The binder covered a mostly helical surface of a HEAT repeat-containing protein from Pseudomonas. This surface combined a hydrophobic patch, a neighbouring histidine and arginine, and a cluster of aspartates, with a loop near the N terminus also contributing. The binder was a nanobody (VHH), and its residues are numbered sequentially along the chain rather than by an antibody scheme.

Target sequence: MMNYQAPQPYNKRALEKAFASRDVKSICEALVSVALNDPDWRWAQSKCLEFLRNESPDVRGLAATCLGHIARIHRQLDKEKVLIALREHLDDNIISGQIADALDDIDMFLR

Starting nanobody sequence: QVQLQESGGGLVQPGGSLRLSCAASGFTIRNFIMSWVRQAPGEGREWVSDIIVLINITFYADSVKGRFTIARDNVKNTLYLLMDSLKSDDTAVYYCARARSVAPSDESAYRHWGQGTQVTVSS

Co-folded model of the target and the binder:
Amino acid sequence: MMNYQAPQPYNKRALEKAFASRDVKSICEALVSVALNDPDWRWAQSKCLEFLRNESPDVRGLAATCLGHIARIHRQLDKEKVLIALREHLDDNIISGQIADALDDIDMFLR
Amino acid sequence: QVQLQESGGGLVQPGGSLRLSCAASGFTIRNFIMSWVRQAPGEGREWVSDIIVLINITFYADSVKGRFTIARDNVKNTLYLLMDSLKSDDTAVYYCARARSVAPSDESAYRHWGQGTQVTVSS
């Protein structure tokens, strides 16, 4: 058996409620869940891109990390759109490490 | 410059407990996924546990679930592995690492590694 945590069943309705909330922890948990577990990479990408612009640096940073997860897991995303969005945050000193990791993942797993 | 330094290993009897520490410098663990990985003599590296530090979401290999707990102290910038009910199969060098993803399938997903700390469970 693989040594990583198995995908959890997800409830899309519950995820949408979390994304509509103003609770940083709930939003972050939903982002991780959708990036790791959702077979619909387009929906996962759209949520990560949306929250990359969030007022909370915690949310923004995790959204960047999750875009890297999508690249690793699905080997698919809208590369040009995502690269543009991530590079808009290069001057965001708080999340610069997470931006760098996401850019590296995209470079490594996509063409 | 990023550095990870593990400590807290040692010799323990089966059923015993240990607490491993990993002091991080050059980056803030809060913003990253941190991992414990172990390597028994003559074997490949085996993922043990991850934590998404920001939101305290934890993941464990089946072999350690219920016995090991990953934790952190953001003020001390330190990662922990609390090991209970230790078995001879837990004998290994334990490494902390900064990961790009939870439960990565290979070593390329780890950005930085510590030097390791030896845990020996007498058999």
């Amino acid at each position: 058996m693989m040594n990583y945590q198995a995908p959890q069943p997800y409830n899309k309705r519950a995820l949408e409620k979390a994304f509509a909330s103003r609770d940083v922890k709930s939003i972050c948990e939903a982002l991780v869940s959708v990036a790791l577990n959702d077979p619909d990479w387009r929906w996962a990408q759209s949520k990560c891109l949306e929250f990359l612009r969030n007022e909370s640096p915690d949310v923004r940073g995790l959204a960047a990390t999750c875009l890297g997860h999508i690249a690793r897991i699905h080997r698919q995303l809208d590369k040009e759109k995502v690269l543009i969005a991530l590079r808009e945050h290069l001057d965001d000193n708080i999340i610069s490490g997470q931006i760098a990791d996401a850019l590296d993942d995209i470079d490594m797993f996509l063409r | 410059q990023v550095q990870l330094q593990e400590s807290g290993g040692g010799l323990v009897q089966p059923g015993g407990s240990l607490r491993l520490s990993c002091a991080a410098s050059g980056f803030t663990i809060r913003n990253f996924i941190m991992s414990w990985v172990r390597q028994a003599p003559g074997e490949g590296r085996e993922w043990v546990s991850d934590i998404i530090v920001l939101i305290n979401i934890t993941f464990y290999a089946d072999s350690v679930k219920g016995r090991f707990t990953i934790a952190r102290d953001n003020v001390k910038n330190t990662l922990y592995l609390l090991m209970d009910s230790l078995k001879s199969d837990d004998t290994a060098v334990y490494y902390c690492a900064r990961a790009r993803s939870v439960a990565p399938s290979d070593e390329s997903a780890y950005r930085h590694w510590g030097q390791g700390t030896q845990v020996t469970v007498s058999s």

In the starting model, CDR1 met target Asp58, Gly97 and Gln98, while CDR2 laid aliphatic side chains against target Cys28, Glu29, Val32 and Asp58. CDR3 reached target Tyr4, Leu36, His69 and Arg72, and its Arg98, Arg100 and Arg111 formed salt bridges with the target's Asp101, Asp104 and Asp105 cluster.

Each design was made from, and compared with, the current lead, meaning the best design up to that point. All structures and outcomes described here were computed, and none was measured.

## Design 1: R100N+S101D

Two adjacent CDR3 residues were replaced. Binder Arg100 had formed salt bridges with target Asp104 and Asp105 and a backbone hydrogen bond to His69, while binder Ser101 had hydrogen-bonded to target Arg72. The design ranked far lower than the starting nanobody, which remained the current lead.

The variant could not be placed reliably on the target. Removing a positive charge and adding a negative one beside the aspartate cluster was probably unfavourable, although this design did not separate the two effects.

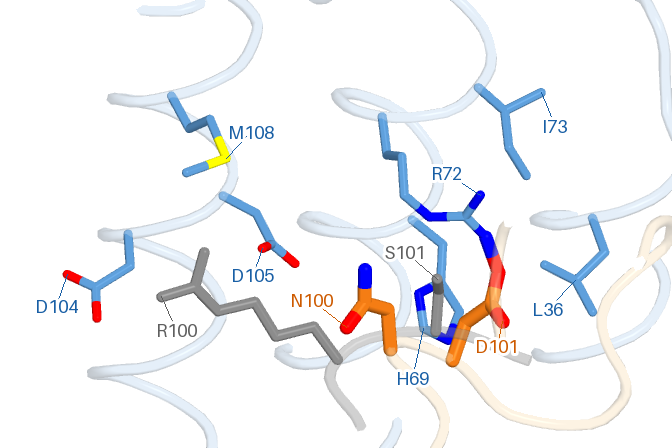
The R100N+S101D site, with old side chains in gray, new ones in orange and target residues, including His69, Arg72, Asp104 and Asp105, in blue. Dashes in these pictures mark polar contacts in a single prediction; only those that persist from model to model count as bonds in the text.

## Design 2: R100D

Binder Arg100, the partner of target Asp104 and Asp105, was changed on its own to aspartate. The variant was predicted to bind much more weakly and was dropped.

No dependable binding geometry emerged. The likely cause was charge reversal, since a short carboxylate could not maintain the salt bridges and would be repelled by the target's aspartates.

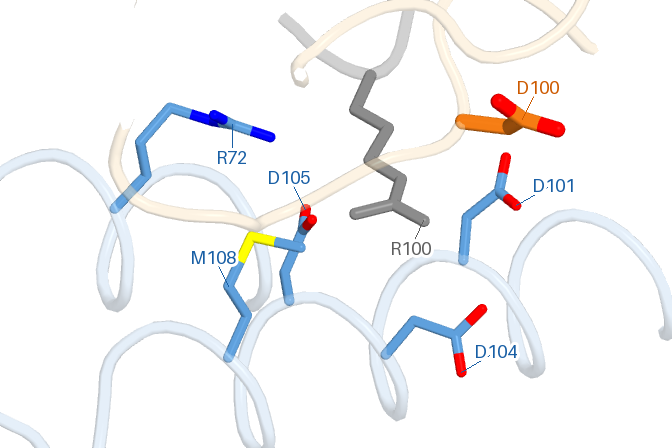
R100D laid onto the earlier design's pose, with target Arg72, Asp101, Asp104, Asp105 and Met108.

## Design 3: I55K+A109Y

In CDR2, Ile55 had rested against target Cys28 and Glu29, whereas Ala109 in CDR3 had only grazed target Arg72. With lysine and tyrosine in their places, the design was far inferior by the score, and neither was kept.

The prediction was too uncertain to assign new contacts. Lysine might have paired with target Glu29, but losing a branched hydrophobic side chain may have mattered more. Alternatively, the bulky tyrosine may have disturbed CDR3.

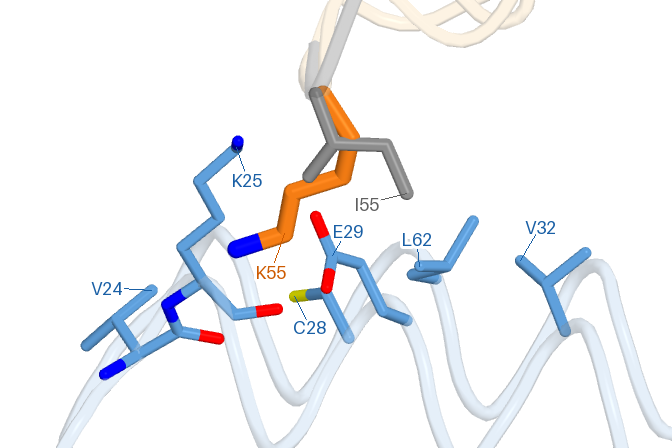
I55K superposed on the earlier design's pose, with target residues including Cys28, Glu29 and Val32.

## Design 4: R30S+L54T

Both substitutions involved partners of target Asp58, which had formed a salt bridge with binder Arg30 and lain against binder Leu54. This design ranked lower, leaving the starting sequence as the current lead.

Its orientation on the target was unresolved. Shortening both side chains plausibly loosened the hold on target Asp58, but the share of each substitution was unknown.

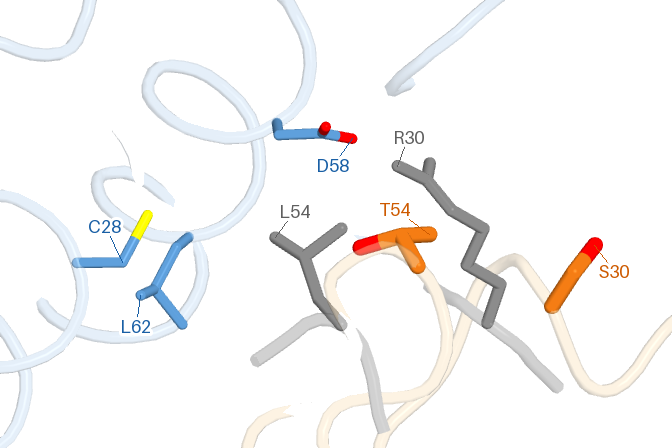
R30S+L54T shown with target Cys28, Asp58 and Leu62.

## Design 5: S101D+A103L

Binder Ser101, hydrogen-bonded to target Arg72, became aspartate, and binder Ala103, in contact with target Tyr4, became leucine. The modelled interface improved, and this design became the current lead.

The binder's new Asp101 formed a salt bridge with target Arg72 and lay against His69, while binder Leu103 retained the contact with target Tyr4. Elsewhere, binder Arg100 gained contact with target Phe109, and framework Trp47 lost contact with target Tyr4. The charge pair, the larger hydrophobic side chain or both could have supplied the gain. S101D had also been present in design 1, which suggests, together with design 2, that the earlier decline came mainly from losing Arg100.

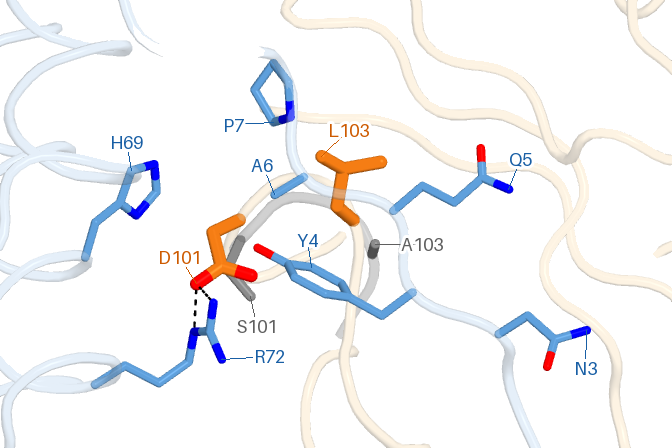
S101D+A103L with target residues including Tyr4, His69 and Arg72.

## Design 6: R100Q

In the current lead, binder Arg100 formed a salt bridge with target Asp105 and lay along Met108 and Phe109. When it was replaced by glutamine, the modelled interface deteriorated sharply, so arginine was retained.

No trustworthy arrangement of the complex was obtained. Because glutamine is polar and fairly long but neutral, repulsion alone was unlikely to explain the sensitivity of this position. The positive charge or reach of arginine appeared to matter in itself.

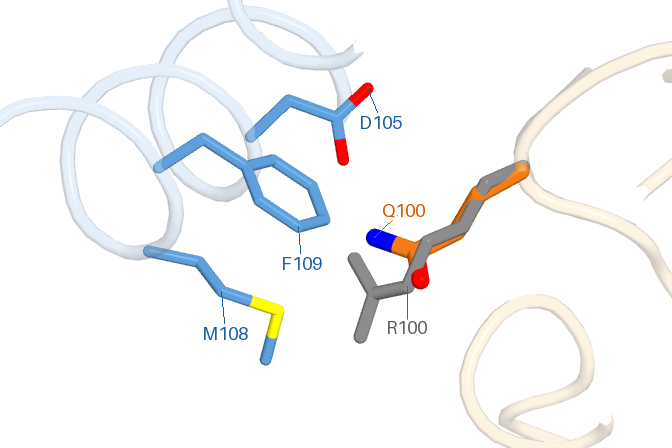
R100Q overlaid on the earlier design's pose, beside target Asp105, Met108 and Phe109.

## Design 7: S105G

Ser105 in CDR3, which had made only marginal contact with target Arg72, was changed to glycine. The resulting design ranked higher and became the current lead, carrying S101D+A103L+S105G.

Gly105 was likewise barely in contact with target Arg72, but binder Leu103 now reached target Ile73. Glycine allows backbone angles that other residues disfavour, so the benefit may have been indirect, through a better-seated loop.

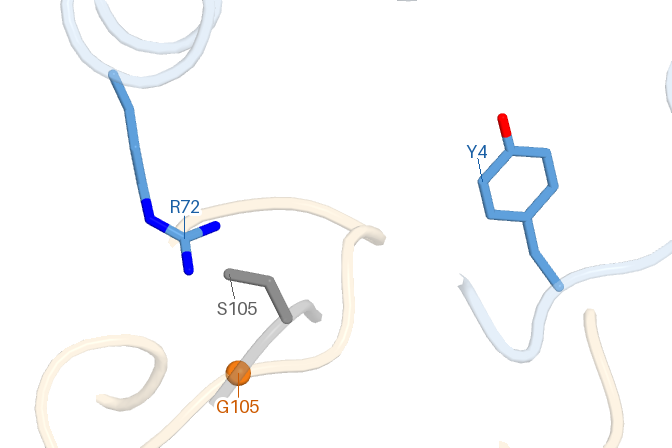
S105G shown with target Tyr4 and Arg72.

## Design 8: D101S+V102F

Binder Asp101, which had paired with target Arg72 and touched His69, was returned to serine. Its neighbour Val102, which had contacted target Leu36, became phenylalanine. The variant was predicted to bind more tightly and took over as the current lead.

The nanobody shifted on the target. Phe102 nestled among target Val32, Ala35, Leu36, Cys66 and His69 and made backbone hydrogen bonds to His69 and Arg72, while Ser101 hydrogen-bonded to target Arg72. Binder Arg100 lost its bonds to target His69 and Asp104 but settled against target Asp101 and Asp105, and binder Asn31 lost its packing against target Gln98. The aromatic ring probably filled a hydrophobic pocket that valine had only bordered, although the return to serine may also have contributed.

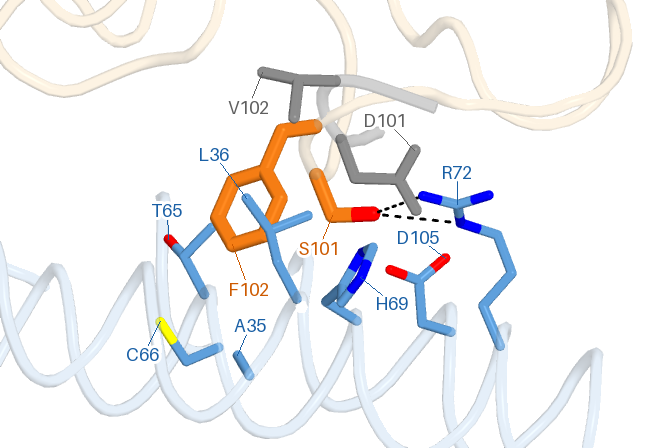
D101S+V102F with target residues including Ala35, Leu36, Cys66, His69 and Arg72.

## Design 9: R30I+R100S

Two binder arginines were exchanged, Arg30 having formed a salt bridge with target Asp58 and Arg100 with target Asp105. The design was inferior by the score and was not carried forward.

Ile30 found no consistent partner. Ser100 hydrogen-bonded to target Arg72 and Asp105, and the bonding around Arg72 was reorganised: binder Asp106 and Ser108 engaged it, while binder Ser101 and Phe102 lost their hydrogen bonds to it. These new polar contacts apparently did not make up for the interactions lost, though the cost could not be assigned to either substitution alone.

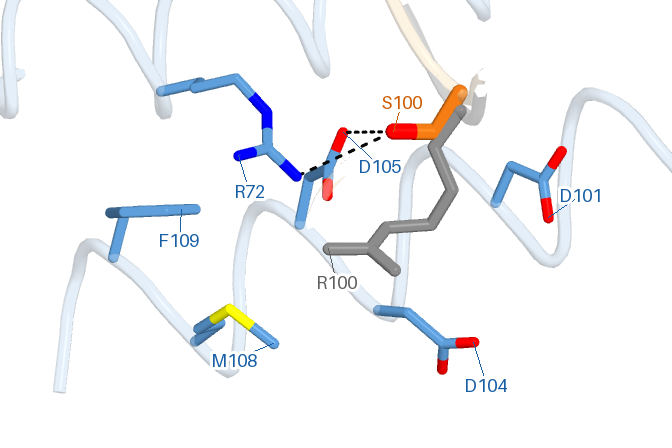
R100S with target residues including Arg72, Asp101 and Asp105.

## Design 10: L54H+P104D

Leu54 in CDR2 had lain against target Asp58, and Pro104 in CDR3 had brushed target Arg72. With histidine and aspartate at these positions, the design ranked far below the current lead and was discarded.

The model nevertheless showed new bonds, with His54 hydrogen-bonded to the backbone of target Asp58 and binder Asp104 in a salt bridge with target Arg72. The nanobody also shifted, gaining some contacts and losing others, including those of binder Phe32 with target Gln98 and binder Ile55 with target Glu29. The contacts did not explain so large a decline. One possibility is that proline had helped to hold CDR3 in shape.

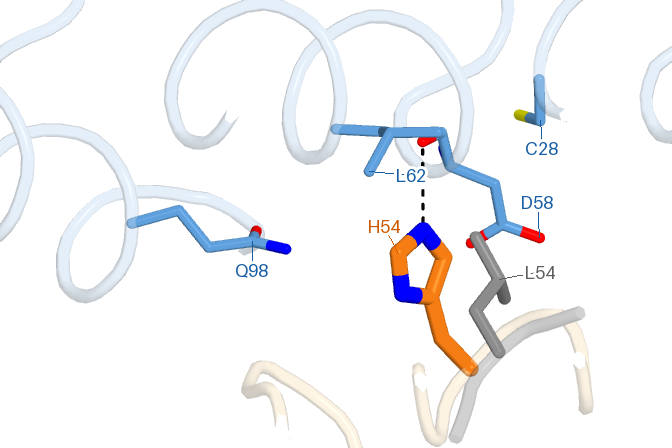
L54H shown with target Cys28, Asp58, Leu62 and Gln98.

## Design 11: F102L

Leucine replaced binder Phe102, which had occupied the pocket formed by target Val32, Ala35, Leu36, Cys66 and His69. Predicted binding was weaker, and phenylalanine stayed.

Leu102 kept target Leu36 and His69 and touched Tyr4, but it lost Val32, Ala35, Cys66 and the backbone hydrogen bond to Arg72. Binder Trp47 and Ile57 regained contact with target Tyr4 and Glu29, respectively. This single substitution suggested that hydrophobicity was not sufficient and that the pocket favoured the size and flat shape of the ring.

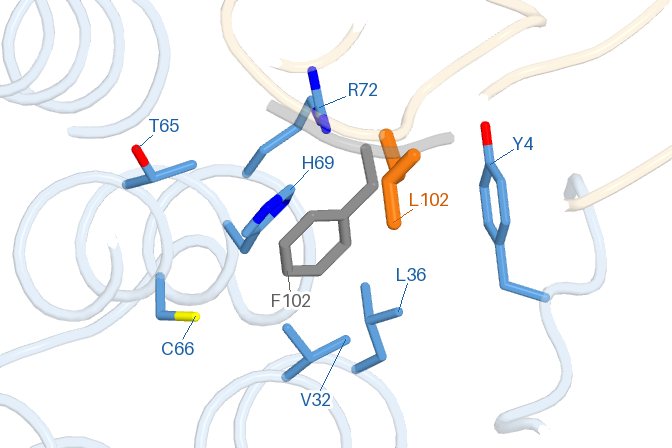
F102L with target residues including Tyr4, Val32, Leu36, Cys66 and His69.

## Design 12: F59E

Phe59 in CDR2, which had leaned on target Leu36, became glutamate. The modelled interface deteriorated, and the current lead was unchanged.

Glu59 only skimmed target Tyr4 and Gln5. Binder Phe102 also lost contact with target Val32 and Cys66, and binder Arg111 lost its salt bridge with target Asp101. Phe59 may therefore have both covered the hydrophobic patch and helped to seat CDR3, roles for which a carboxylate is poorly suited.

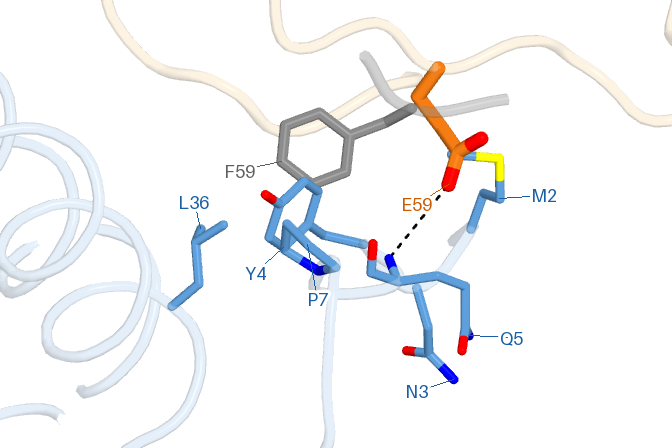
F59E with target residues including Tyr4, Gln5 and Leu36.

## Design 13: T58K

Binder Thr58, in glancing contact with target Tyr4 and Gln5, was changed to lysine. The design ranked about level with the current lead and did not replace it.

Lys58 made no persistent contact with the target. The position probably lay far enough towards the rim for a long, charged side chain to remain in solvent.

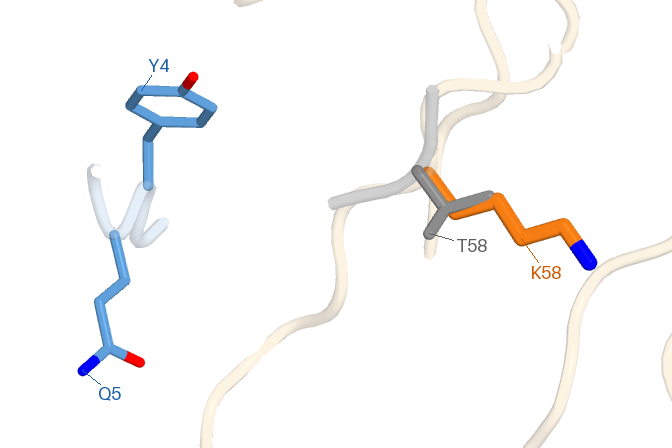
T58K shown with target Tyr4 and Gln5.

## Design 14: T58K+F102T

The same substitution of binder Thr58, near target Tyr4 and Gln5, was combined with threonine in place of Phe102, whose ring had sat in the pocket around target Leu36 and His69. Much weaker binding was predicted, and the pair was rejected.

Thr102 scarcely reached target Leu36 and His69, and Lys58 only grazed target Gln5 and Ala6. Since T58K alone had been neutral, F102T was the likely cause. A small polar residue would leave the pocket emptier than leucine had, consistent with the larger decline.

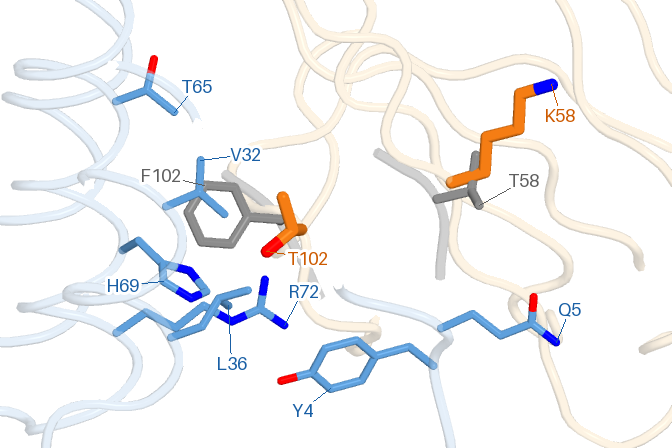
T58K+F102T with target residues including Gln5, Val32, Leu36 and His69.

## Design 15: T58D+S108N

Binder Thr58 had lain at the edge of target Tyr4 and Gln5, and binder Ser108 had lightly touched target Met108. Changing them to aspartate and asparagine left the design essentially equivalent by the score, and the current lead was kept.

The binder's Asp58 had no stable partner, while Asn108 made closer contact with target Met108 without evident benefit. Together with design 13, this suggested that binder position 58 tolerated either charge.

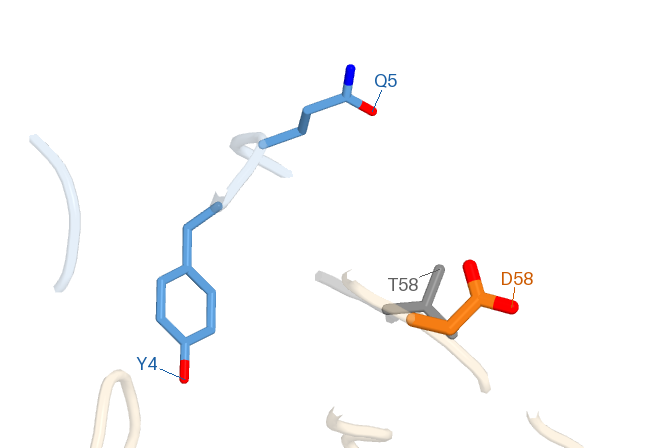
T58D shown with target Tyr4 and Gln5.

## Design 16: I52R+R100I

Ile52 in CDR2 had contacted target Val32, and Arg100 in CDR3 had rested against target Asp101 while forming a salt bridge with Asp105. Swapping their residue types gave a design that ranked far lower and was not retained.

The complex could not be modelled with confidence. Each substitution plausibly mismatched its surroundings, one bringing charge to the hydrophobic patch and the other bringing a hydrocarbon to the acidic cluster.

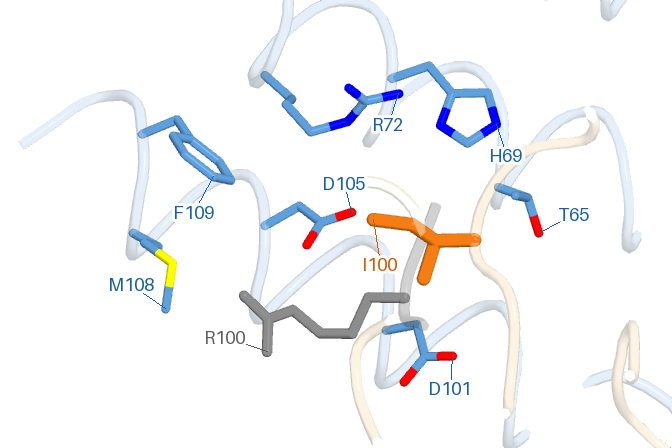
R100I with target residues including Asp101, Asp105, Met108 and Phe109.

## The final design and the target's preferences

Design 8 was the best overall. It ranked far higher than the starting nanobody, and its interface was predicted with confidence. Because position 101 had returned to serine, its net substitutions were V102F+A103L+S105G, all in CDR3.

Final nanobody sequence: QVQLQESGGGLVQPGGSLRLSCAASGFTIRNFIMSWVRQAPGEGREWVSDIIVLINITFYADSVKGRFTIARDNVKNTLYLLMDSLKSDDTAVYYCARARSFLPGDESAYRHWGQGTQVTVSS

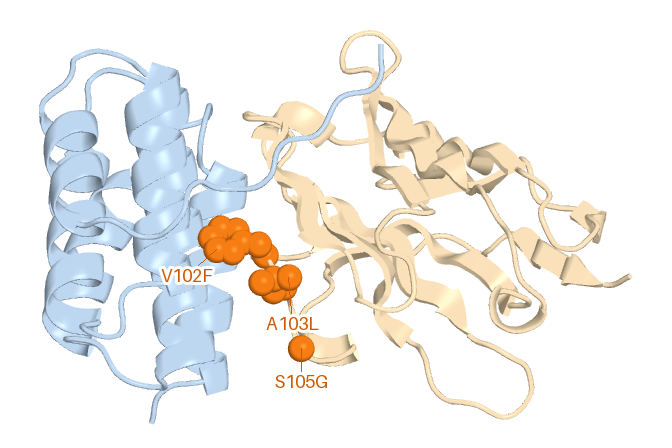
The whole final complex, with the target in pale blue, the binder in pale orange and side chains that differ from the start as orange spheres.

The predictions favoured a binder with two anchors in CDR3. One was an aromatic ring at position 102, filling the pocket of target Val32, Ala35, Leu36, Cys66 and His69. The other was arginine at position 100, which joined Arg98 and Arg111 in facing the target's aspartate cluster. Near target Arg72, the higher-ranking designs had serine or aspartate at binder position 101, leucine at 103 and glycine at 105. In CDR2, the predictions preferred phenylalanine to glutamate at position 59, whereas position 58 was permissive.

Retaining binder Arg30, Pro104 and the aliphatic Ile52, Leu54 and Ile55 also appeared preferable, although these were changed only in paired substitutions. The predictions disfavoured neutral or acidic residues at position 100, smaller side chains at 102 and charge against the hydrophobic patch, and they did not reliably reward new polar bonds that came at the expense of existing contacts.